# Editing an antibody Fv against molybdopterin-guanine dinucleotide biosynthesis protein

The target is molybdopterin-guanine dinucleotide biosynthesis protein from Propionibacteriaceae, possibly a single domain of it.

Target sequence: MPHEDSPEKLARMHTWLDLVATEAGVEPEALAANQDALLDLISTVAHGPSRPGAPLTAFLVGVAVGRGADAADLIGRVDRLAAQTPS

Starting Fv, numbered sequentially along each chain: VH: EVQLLESGGGLVQPGGSLRLSCAASGFTFSSSKMSWVRQAPGKGLEWVSTITYDGITTYDAESVKGRFTISRDNSKNTLYLQMNSLRAEDTAVYYCAKIPSFLDDFDYFQYSDPWGQGTLVTVSS VL: QSALTQPRSVSGSPGQSVTISCTGTRSDVGNLYNVSWYQQHPGKAPKVIIYDVSKRPSGVPDRFSGSKSGNTASLTISGLQAEDEADYYCSAKVLGQYLFGGGTKVTVL

Co-folded model of the target and the binder:
Amino acid sequence: MPHEDSPEKLARMHTWLDLVATEAGVEPEALAANQDALLDLISTVAHGPSRPGAPLTAFLVGVAVGRGADAADLIGRVDRLAAQTPS
Amino acid sequence: EVQLLESGGGLVQPGGSLRLSCAASGFTFSSSKMSWVRQAPGKGLEWVSTITYDGITTYDAESVKGRFTISRDNSKNTLYLQMNSLRAEDTAVYYCAKIPSFLDDFDYFQYSDPWGQGTLVTVSS
Amino acid sequence: QSALTQPRSVSGSPGQSVTISCTGTRSDVGNLYNVSWYQQHPGKAPKVIIYDVSKRPSGVPDRFSGSKSGNTASLTISGLQAEDEADYYCSAKVLGQYLFGGGTKVTVL
Repeated sequence: MPHEDSPEKLARMHTWLDLVATEAGVEPEALAANQDALLDLISTVAHGPSRPGAPLTAFLVGVAVGRGADAADLIGRVDRLAAQTPS
Repeated sequence: EVQLLESGGGLVQPGGSLRLSCAASGFTFSSSKMSWVRQAPGKGLEWVSTITYDGITTYDAESVKGRFTISRDNSKNTLYLQMNSLRAEDTAVYYCAKIPSFLDDFDYFQYSDPWGQGTLVTVSS
Repeated sequence: QSALTQPRSVSGSPGQSVTISCTGTRSDVGNLYNVSWYQQHPGKAPKVIIYDVSKRPSGVPDRFSGSKSGNTASLTISGLQAEDEADYYCSAKVLGQYLFGGGTKVTVL
């Protein structure tokens, strides 16, 4: 049985992502608003259609959002695509 | 030991409002996703609402959207459900449930464990 | 009208095996990649017995097992015991939503 994530692990994740956001010139609020949905999507992809495709799926979503796609809508559409795709 | 204790249930007329509370202890509340799940008498489980650890994202079942609002106060280790415009079909035992977080190797397992004992809401004239 | 369909009841004698099916009927549920199972005794809160299709939390006996094929998940209880008499619910997560099956009553004869 996996152990539940500690508060320290979550804090380390946020510290790292703050550094990445600063380096990339990205507002951290955009990540916070989409974090739960993206983690959920990536898990679905990894356990279903393609584990190695999971982080690459996040990249494609990011590219499209950067070009003007609505993040919540796109994440939802890709999640439904993953659910419909046999592994 | 993780403990979840719901309160605030009772008898209310249709159209009325009620606020449920869930007091949490035995874990780091501010790091956990939380949910409300209800069960009408003699019926099955129905998910109601979920809130992320920081409160930024909420999800509501279509049957309660616009009427119910999940919230949390991490300084008080308390989860809330504000229920407005109550209807007879909202009559149920309301459970608060913890959703553990697992963030390893693209694993984000999301199941409800543990659950509180529930609080009964009865919506009746 | 649940998006997850379970039989209303199953029964077995002590020592036998019973299997409960959970079939996804909506396209957004799809291939059931994230199925959990909950046991509920009368008057008690539900308790998780299987997560991620086939994994058991600590303290759940190994006579409980889960599997899936396509859009159908299965919970199998082997070596059936009197205390296994309860209601069982499957659950799947669709982004932002949690769905429960209608529940299956297991009767131990």

Every structure and effect on binding described here comes from computation, not experiment.

## Step 1: heavy-chain Y108L + light-chain S58K

How would you characterise the effect of heavy-chain Y108L + light-chain S58K on binding?

Result: Unfavourable, as binding is predicted to suffer. In CDR-H3, Y108 hydrogen-bonds to target D36, lies against L39 and D40, and makes a backbone hydrogen bond to S43. Leucine only rests against S43. In CDR-L2, lysine loses the contact S58 had with target M1. Either loss could be responsible, and the starting design remains the template.

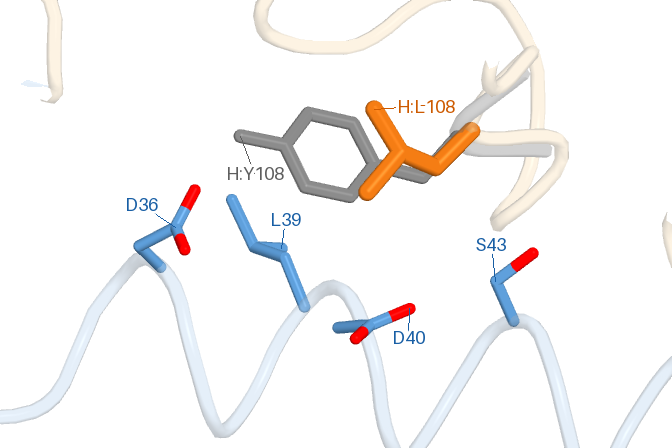
Heavy-chain Y108L near target D36, L39, D40 and S43, with the old side chain gray, the new one orange and target residues blue. In every panel, a dashed line is a polar contact in that particular model; the description keeps to bonds found in a majority of the models.

## Step 2: heavy-chain Y108F

What happens to binding when the binder carries heavy-chain Y108F?

Result: Binding is predicted to stay about level. Phenylalanine gives up the hydrogen bond to target D36 but keeps the packing on L39 and D40 and the backbone bond to S43. The ring therefore seems to matter more than its hydroxyl. The template keeps tyrosine.

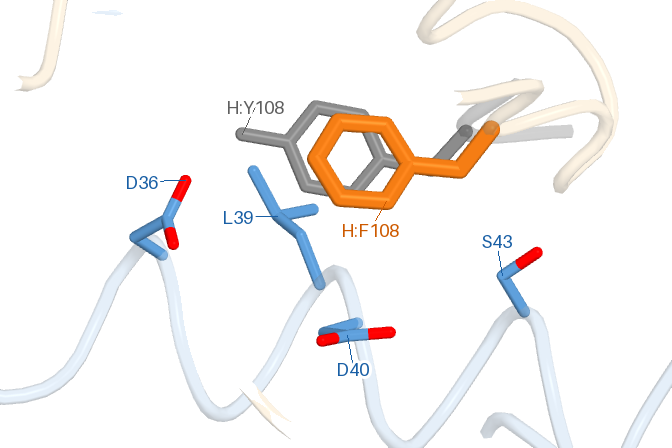
Heavy-chain Y108F with target D36, L39, D40 and S43.

## Step 3: heavy-chain T52S + F102Y

What's the likely effect of heavy-chain T52S + F102Y?

Result: A large predicted gain in binding. Residue 52, in CDR-H2, still sits against target D36, and residue 102, in CDR-H3, still covers target P2, H3 and E4. Nearby, heavy-chain S31 reaches target P7, T57 reaches D36, and S101 adds a hydrogen bond to D5, while a few packing contacts disappear.

These shifts do not clearly explain so large a gain, and neither edit can be credited alone. Both enter the template.

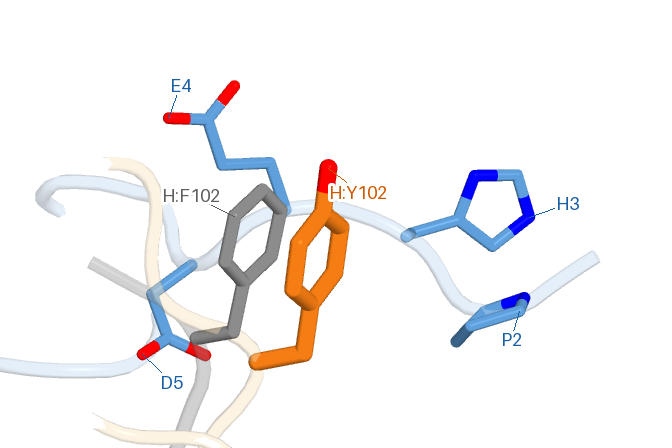
Heavy-chain F102Y with target P2, H3, E4 and D5.

## Step 4: heavy-chain Y59N

Does heavy-chain Y59N hurt binding?

Result: Yes, it is predicted to hurt. From CDR-H2, Y59 hydrogen-bonds to target D36. Asparagine can also donate hydrogen bonds, but it is probably too short and makes no lasting contact. Heavy-chain Y108 loses its hold on D36 too. Y59 stays.

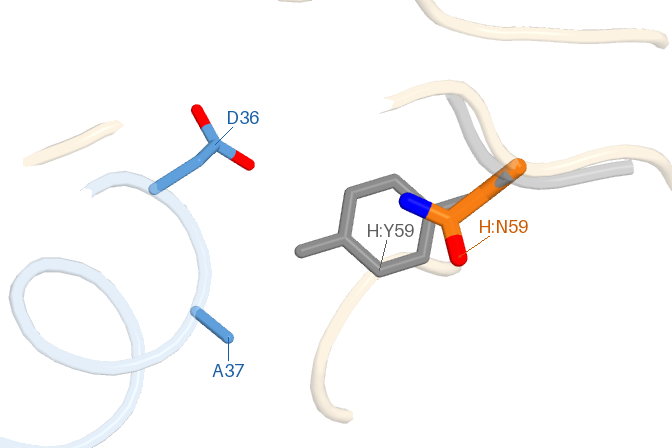
Heavy-chain Y59N with target D36 and A37.

## Step 5: light-chain S27A

What's the binding outcome of light-chain S27A?

Result: No meaningful shift is predicted. Alanine at this CDR-L1 position still touches target Q84 but lacks serine's hydrogen bond to it. That bond appears to contribute little, perhaps because water can satisfy the glutamine equally well. The template is unchanged.

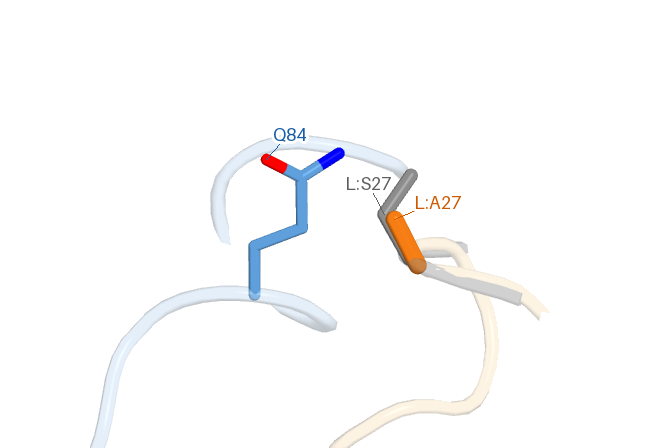
Light-chain S27A with target Q84.

## Step 6: light-chain G96R

How would you characterise the effect of light-chain G96R?

Result: Strongly unfavourable in the prediction. G96, in CDR-L3, hydrogen-bonds through its backbone to target D40. Arginine might seem a natural partner for that aspartate, yet it forms no salt bridge, loses the backbone bond and only grazes target A37, A72, I75 and G76. Glycine's small size or flexibility probably lets the loop approach closely, and it is retained.

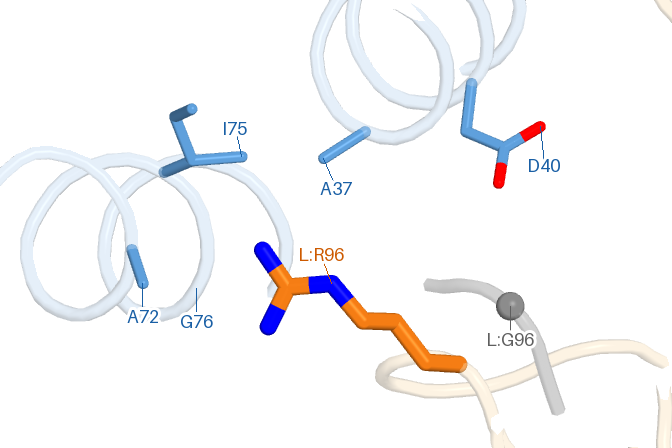
Light-chain G96R with target A37, D40, A72, I75 and G76.

## Step 7: heavy-chain F106T

What happens to binding when the binder carries heavy-chain F106T?

Result: Binding is predicted to deteriorate sharply. F106, in CDR-H3, nestles against target I42, A46 and R51, with backbone hydrogen bonds to S43 and H47. Threonine holds none of these, and heavy-chain S101 loses its bonds to target D5. The large hydrophobic ring probably anchors the whole loop, so the template keeps it.

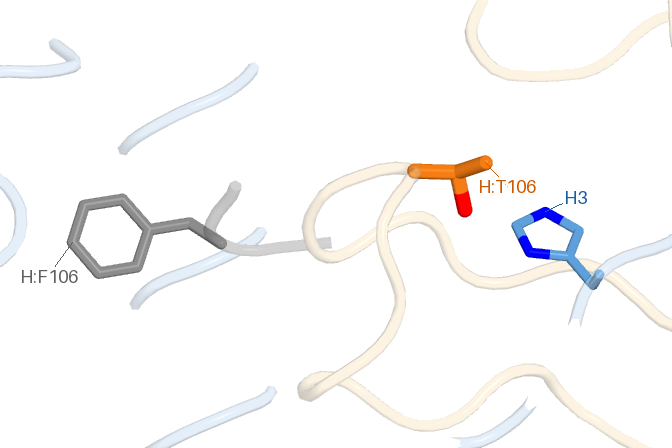
Heavy-chain F106T with target H3, the old binder laid onto the new pose.

## Step 8: heavy-chain Y53P

What's the likely effect of heavy-chain Y53P?

Result: A predicted loss in binding. Y53, in CDR-H2, leans on target L10 and hydrogen-bonds to H14 and Q35. Proline has neither the reach nor the polar tip, and just brushes target D36. A new salt bridge from heavy-chain K33 to target D40 apparently cannot compensate. Y53 stays.

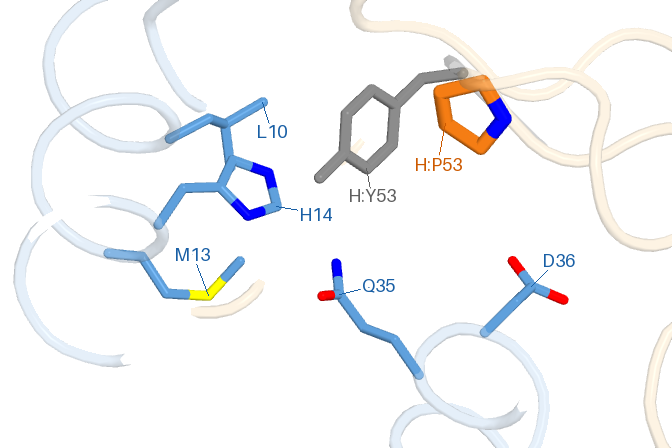
Heavy-chain Y53P with target L10, M13, H14, Q35 and D36.

## Step 9: heavy-chain L103Y

Does heavy-chain L103Y hurt binding?

Result: Yes, weaker binding is expected. L103, in CDR-H3, contacts target D5 and L39 and makes a backbone hydrogen bond to D5. Tyrosine keeps L39 but leaves D5, bonding through the backbone to K9 instead. Heavy-chain S101 also loses a bond to D5, suggesting that the bulkier ring displaces this stretch. Leucine remains.

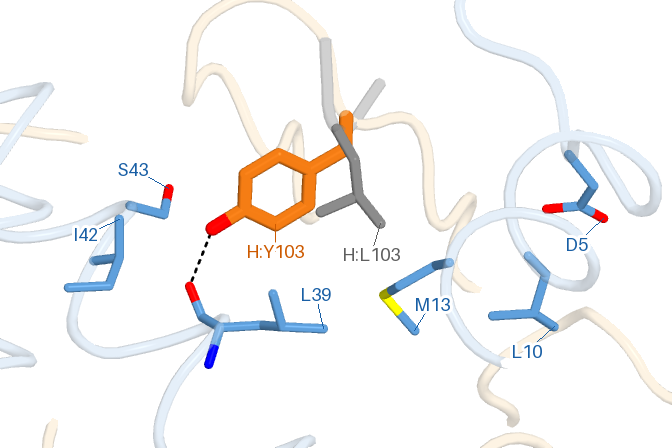
Heavy-chain L103Y with target D5, L10, M13, L39, I42 and S43.

## Step 10: light-chain L95F

What's the binding outcome of light-chain L95F?

Result: A predicted reduction. L95, in CDR-L3, fits between two helical stretches of the target, touching A37 and D40 on one and I75 and D79 on the other. Phenylalanine keeps most of this but trades D40 for G76. The change is modest, though it hints that a flat ring fits less well than a branched chain. L95 stays.

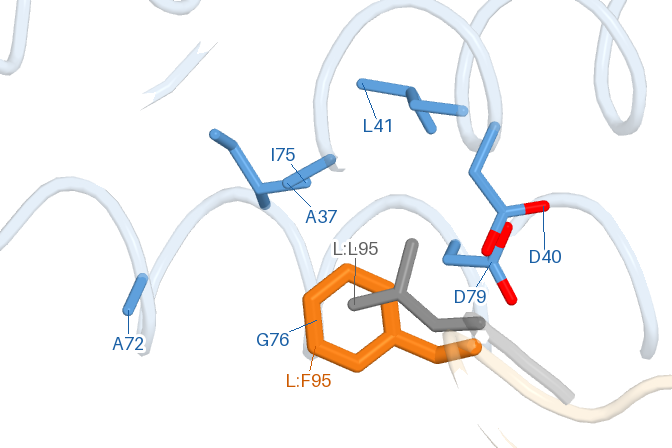
Light-chain L95F with target A37, D40, L41, A72, I75, G76 and D79.

## Step 11: heavy-chain Y102N

How would you characterise the effect of heavy-chain Y102N?

Result: Favourable, as binding is predicted to improve. Tyrosine lies across target P2, H3 and E4. Asparagine keeps only the packing on H3, but adds hydrogen bonds to that residue's backbone and to target K9. The target's N-terminal segment is rich in polar and charged residues, so a small amide plausibly suits it better than a ring. N102 joins the template.

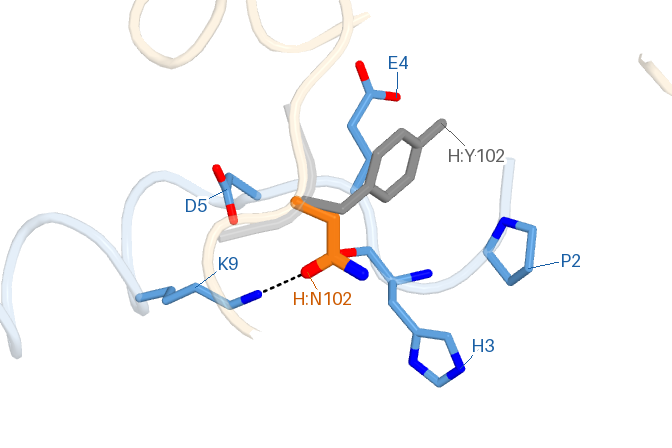
Heavy-chain Y102N with target P2, H3, E4, D5 and K9.

## Step 12: heavy-chain S52R

What happens to binding when the binder carries heavy-chain S52R?

Result: Binding is predicted to deteriorate greatly. Serine sits directly against target D36, while with arginine the complex cannot be modelled reliably, so there are no new contacts to interpret. Crowding may outweigh any charge attraction, since heavy-chain K33, T57, Y59 and Y108 already surround that aspartate. S52 stays.

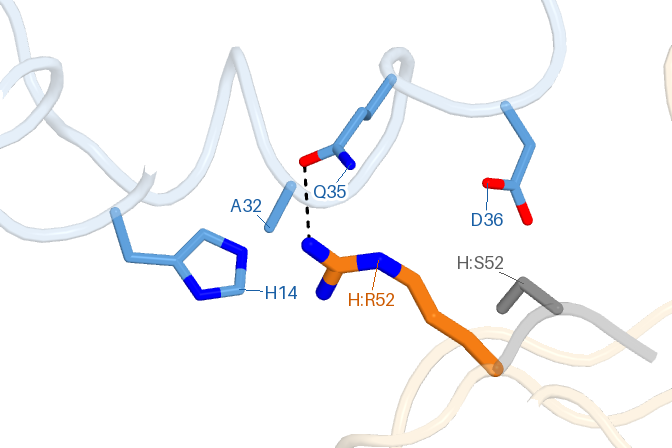
Heavy-chain S52R with target H14, A32, Q35 and D36.

## Step 13: heavy-chain S52N + D54S

What's the likely effect of heavy-chain S52N + D54S?

Result: A large predicted loss. N52 gains a hydrogen bond to target D36, while residue 54, also in CDR-H2, goes from skimming target Q35 to no steady contact. Heavy-chain K33 loses its salt bridge to D36, and S101 its backbone bond to target D5. The new bond may come at the expense of better ones, but the edits cannot be separated. Neither is kept.

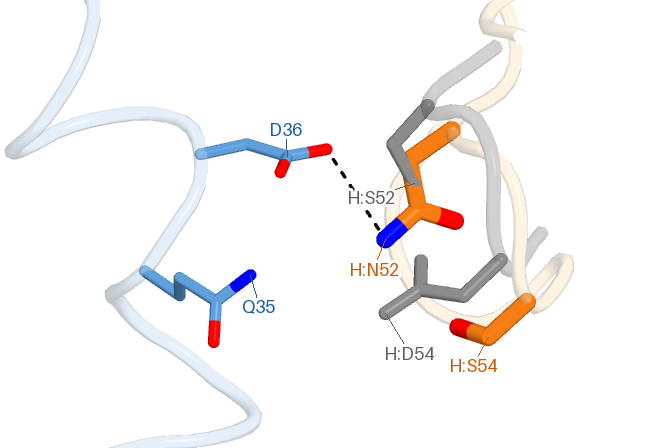
Heavy-chain S52N + D54S with target Q35 and D36.

## Step 14: light-chain N31W

Does light-chain N31W hurt binding?

Result: Yes, binding is predicted to weaken. N31, in CDR-L1, holds the backbone of target A83 with both its own backbone and its side chain. Tryptophan keeps only the first bond and spreads over target Q84, T85 and P86. Light-chain K93 also loses hydrogen bonds to target D40 and T44. Extra surface seems a poor exchange for these polar contacts, and N31 stays.

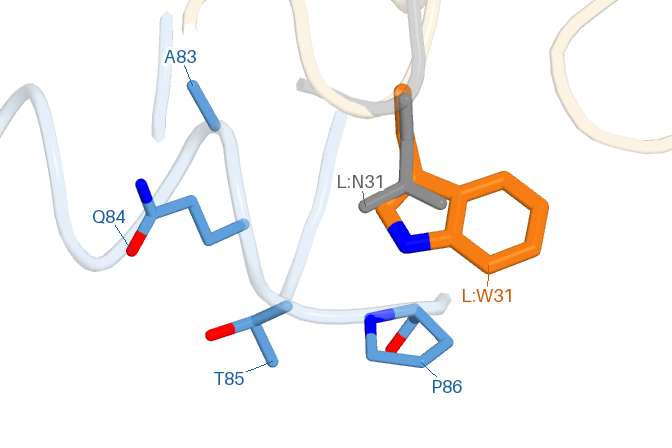
Light-chain N31W with target A83, Q84, T85 and P86.

## Step 15: heavy-chain D54S + Y59W

What's the binding outcome of heavy-chain D54S + Y59W?

Result: A steep predicted reduction. W59 lies against target D36 without tyrosine's hydrogen bond, and S54 hardly reaches the target. Heavy-chain S52 gains a bond to D36, but the K33 salt bridge disappears again.

Step 13 also included D54S and lost that bridge, so D54 may support the loop indirectly, although it is never changed alone. The template is unchanged.

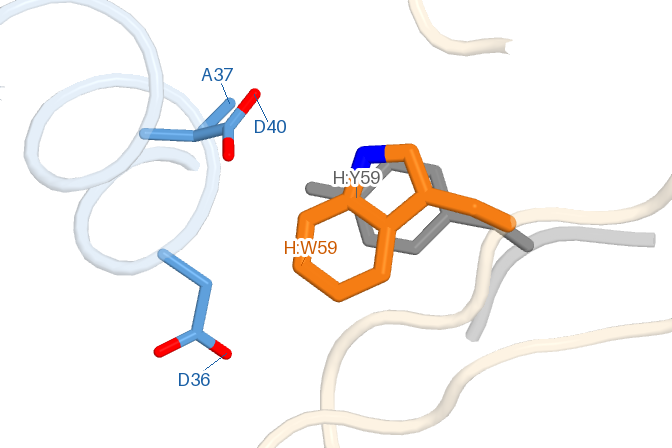
Heavy-chain Y59W with target D36, A37 and D40.

## Step 16: heavy-chain Y111V

How would you characterise the effect of heavy-chain Y111V?

Result: Unfavourable, with weaker binding predicted. Y111, in CDR-H3, rests on target M1, which the shorter valine scarcely reaches. Light-chain Y51 picks up a contact with target P2, but this apparently does not replace the ring's packing on methionine. Y111 stays.

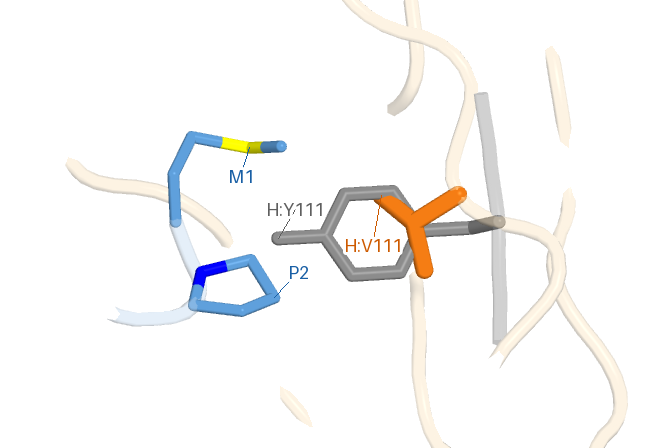
Heavy-chain Y111V with target M1 and P2.

## Step 17: heavy-chain S31V + D105E

What happens to binding when the binder carries heavy-chain S31V + D105E?

Result: Binding is expected to stay roughly level. In CDR-H1, valine extends serine's contact with target P7 to S6 and L10. In CDR-H3, glutamate preserves the backbone hydrogen bond to target R51. Both positions seem tolerant, though opposing effects could cancel. Neither edit is carried forward.

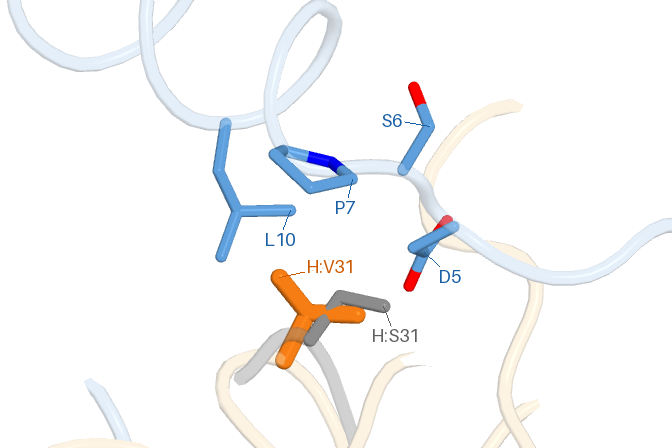
Heavy-chain S31V with target D5, S6, P7 and L10.

## Step 18: heavy-chain P100K + light-chain K93Q

What's the likely effect of heavy-chain P100K + light-chain K93Q?

Result: A large predicted loss, with no trustworthy model of the complex. In the template, K93 of CDR-L3 forms a salt bridge with target D40 and hydrogen-bonds to its backbone and to T44. Neutral glutamine cannot supply the charge. P100 only grazes target E4 but may shape CDR-H3. Either edit could be the cause, and both are dropped.

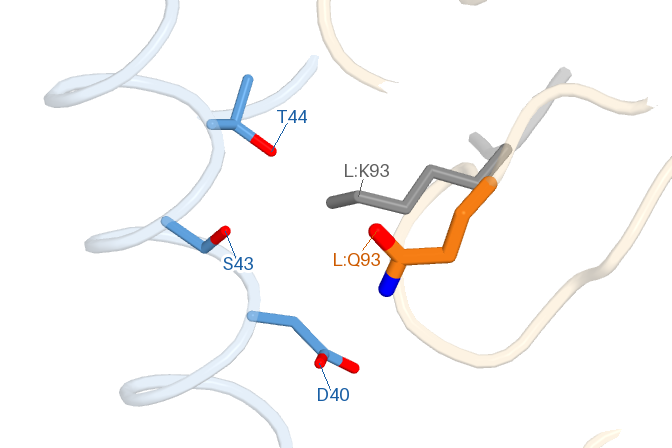
Light-chain K93Q with target D40, S43 and T44.

## The final template

The best design comes from step 11 and differs from the start by heavy-chain T52S + F102N. It is predicted to bind far better than the starting Fv, and its interface is modelled with confidence.

Final sequence: VH: EVQLLESGGGLVQPGGSLRLSCAASGFTFSSSKMSWVRQAPGKGLEWVSTISYDGITTYDAESVKGRFTISRDNSKNTLYLQMNSLRAEDTAVYYCAKIPSNLDDFDYFQYSDPWGQGTLVTVSS VL: QSALTQPRSVSGSPGQSVTISCTGTRSDVGNLYNVSWYQQHPGKAPKVIIYDVSKRPSGVPDRFSGSKSGNTASLTISGLQAEDEADYYCSAKVLGQYLFGGGTKVTVL

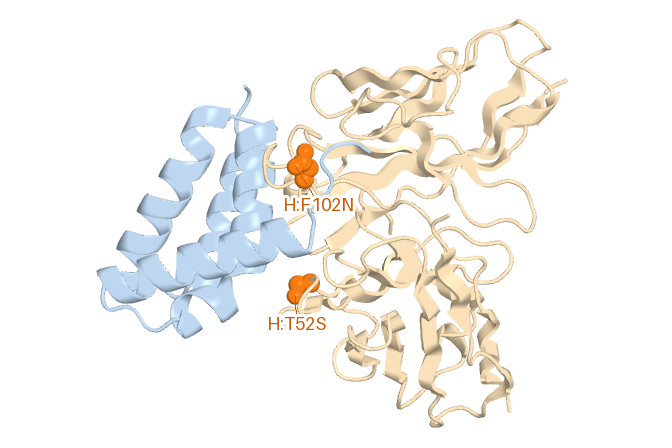
The whole final complex, with the target pale blue, the binder pale orange and the side chains that differ from the start as orange spheres.

## What this target wants from a binder

Along the target helix from D36 to H47, the predictions favor aromatic rings at heavy-chain 106 and 108, with phenylalanine or tyrosine serving at 108. The helix's aspartates pair with lysines, D36 with heavy-chain K33 and D40 with light-chain K93. Around D36, the favored arrangement has a small serine at heavy-chain 52, with tyrosines at 53 and 59 whose length lets them reach hydrogen-bond partners.

At the target's N-terminus, the models prefer a small amide at heavy-chain 102, leucine at 103 and a ring at 111. On the light chain, they favor leucine at 95, glycine at 96 and asparagine at 31, which holds the backbone of target A83.

The predictions argue against arginine at heavy-chain 52 or light-chain 96, despite the nearby acids, and against bulky rings at heavy-chain 103 or light-chain 31 and 95. They also discourage shrinking the aromatics at heavy-chain 53, 59, 106 and 111. Heavy-chain D54 and P100, changed only in pairs that fared badly, are safest left alone.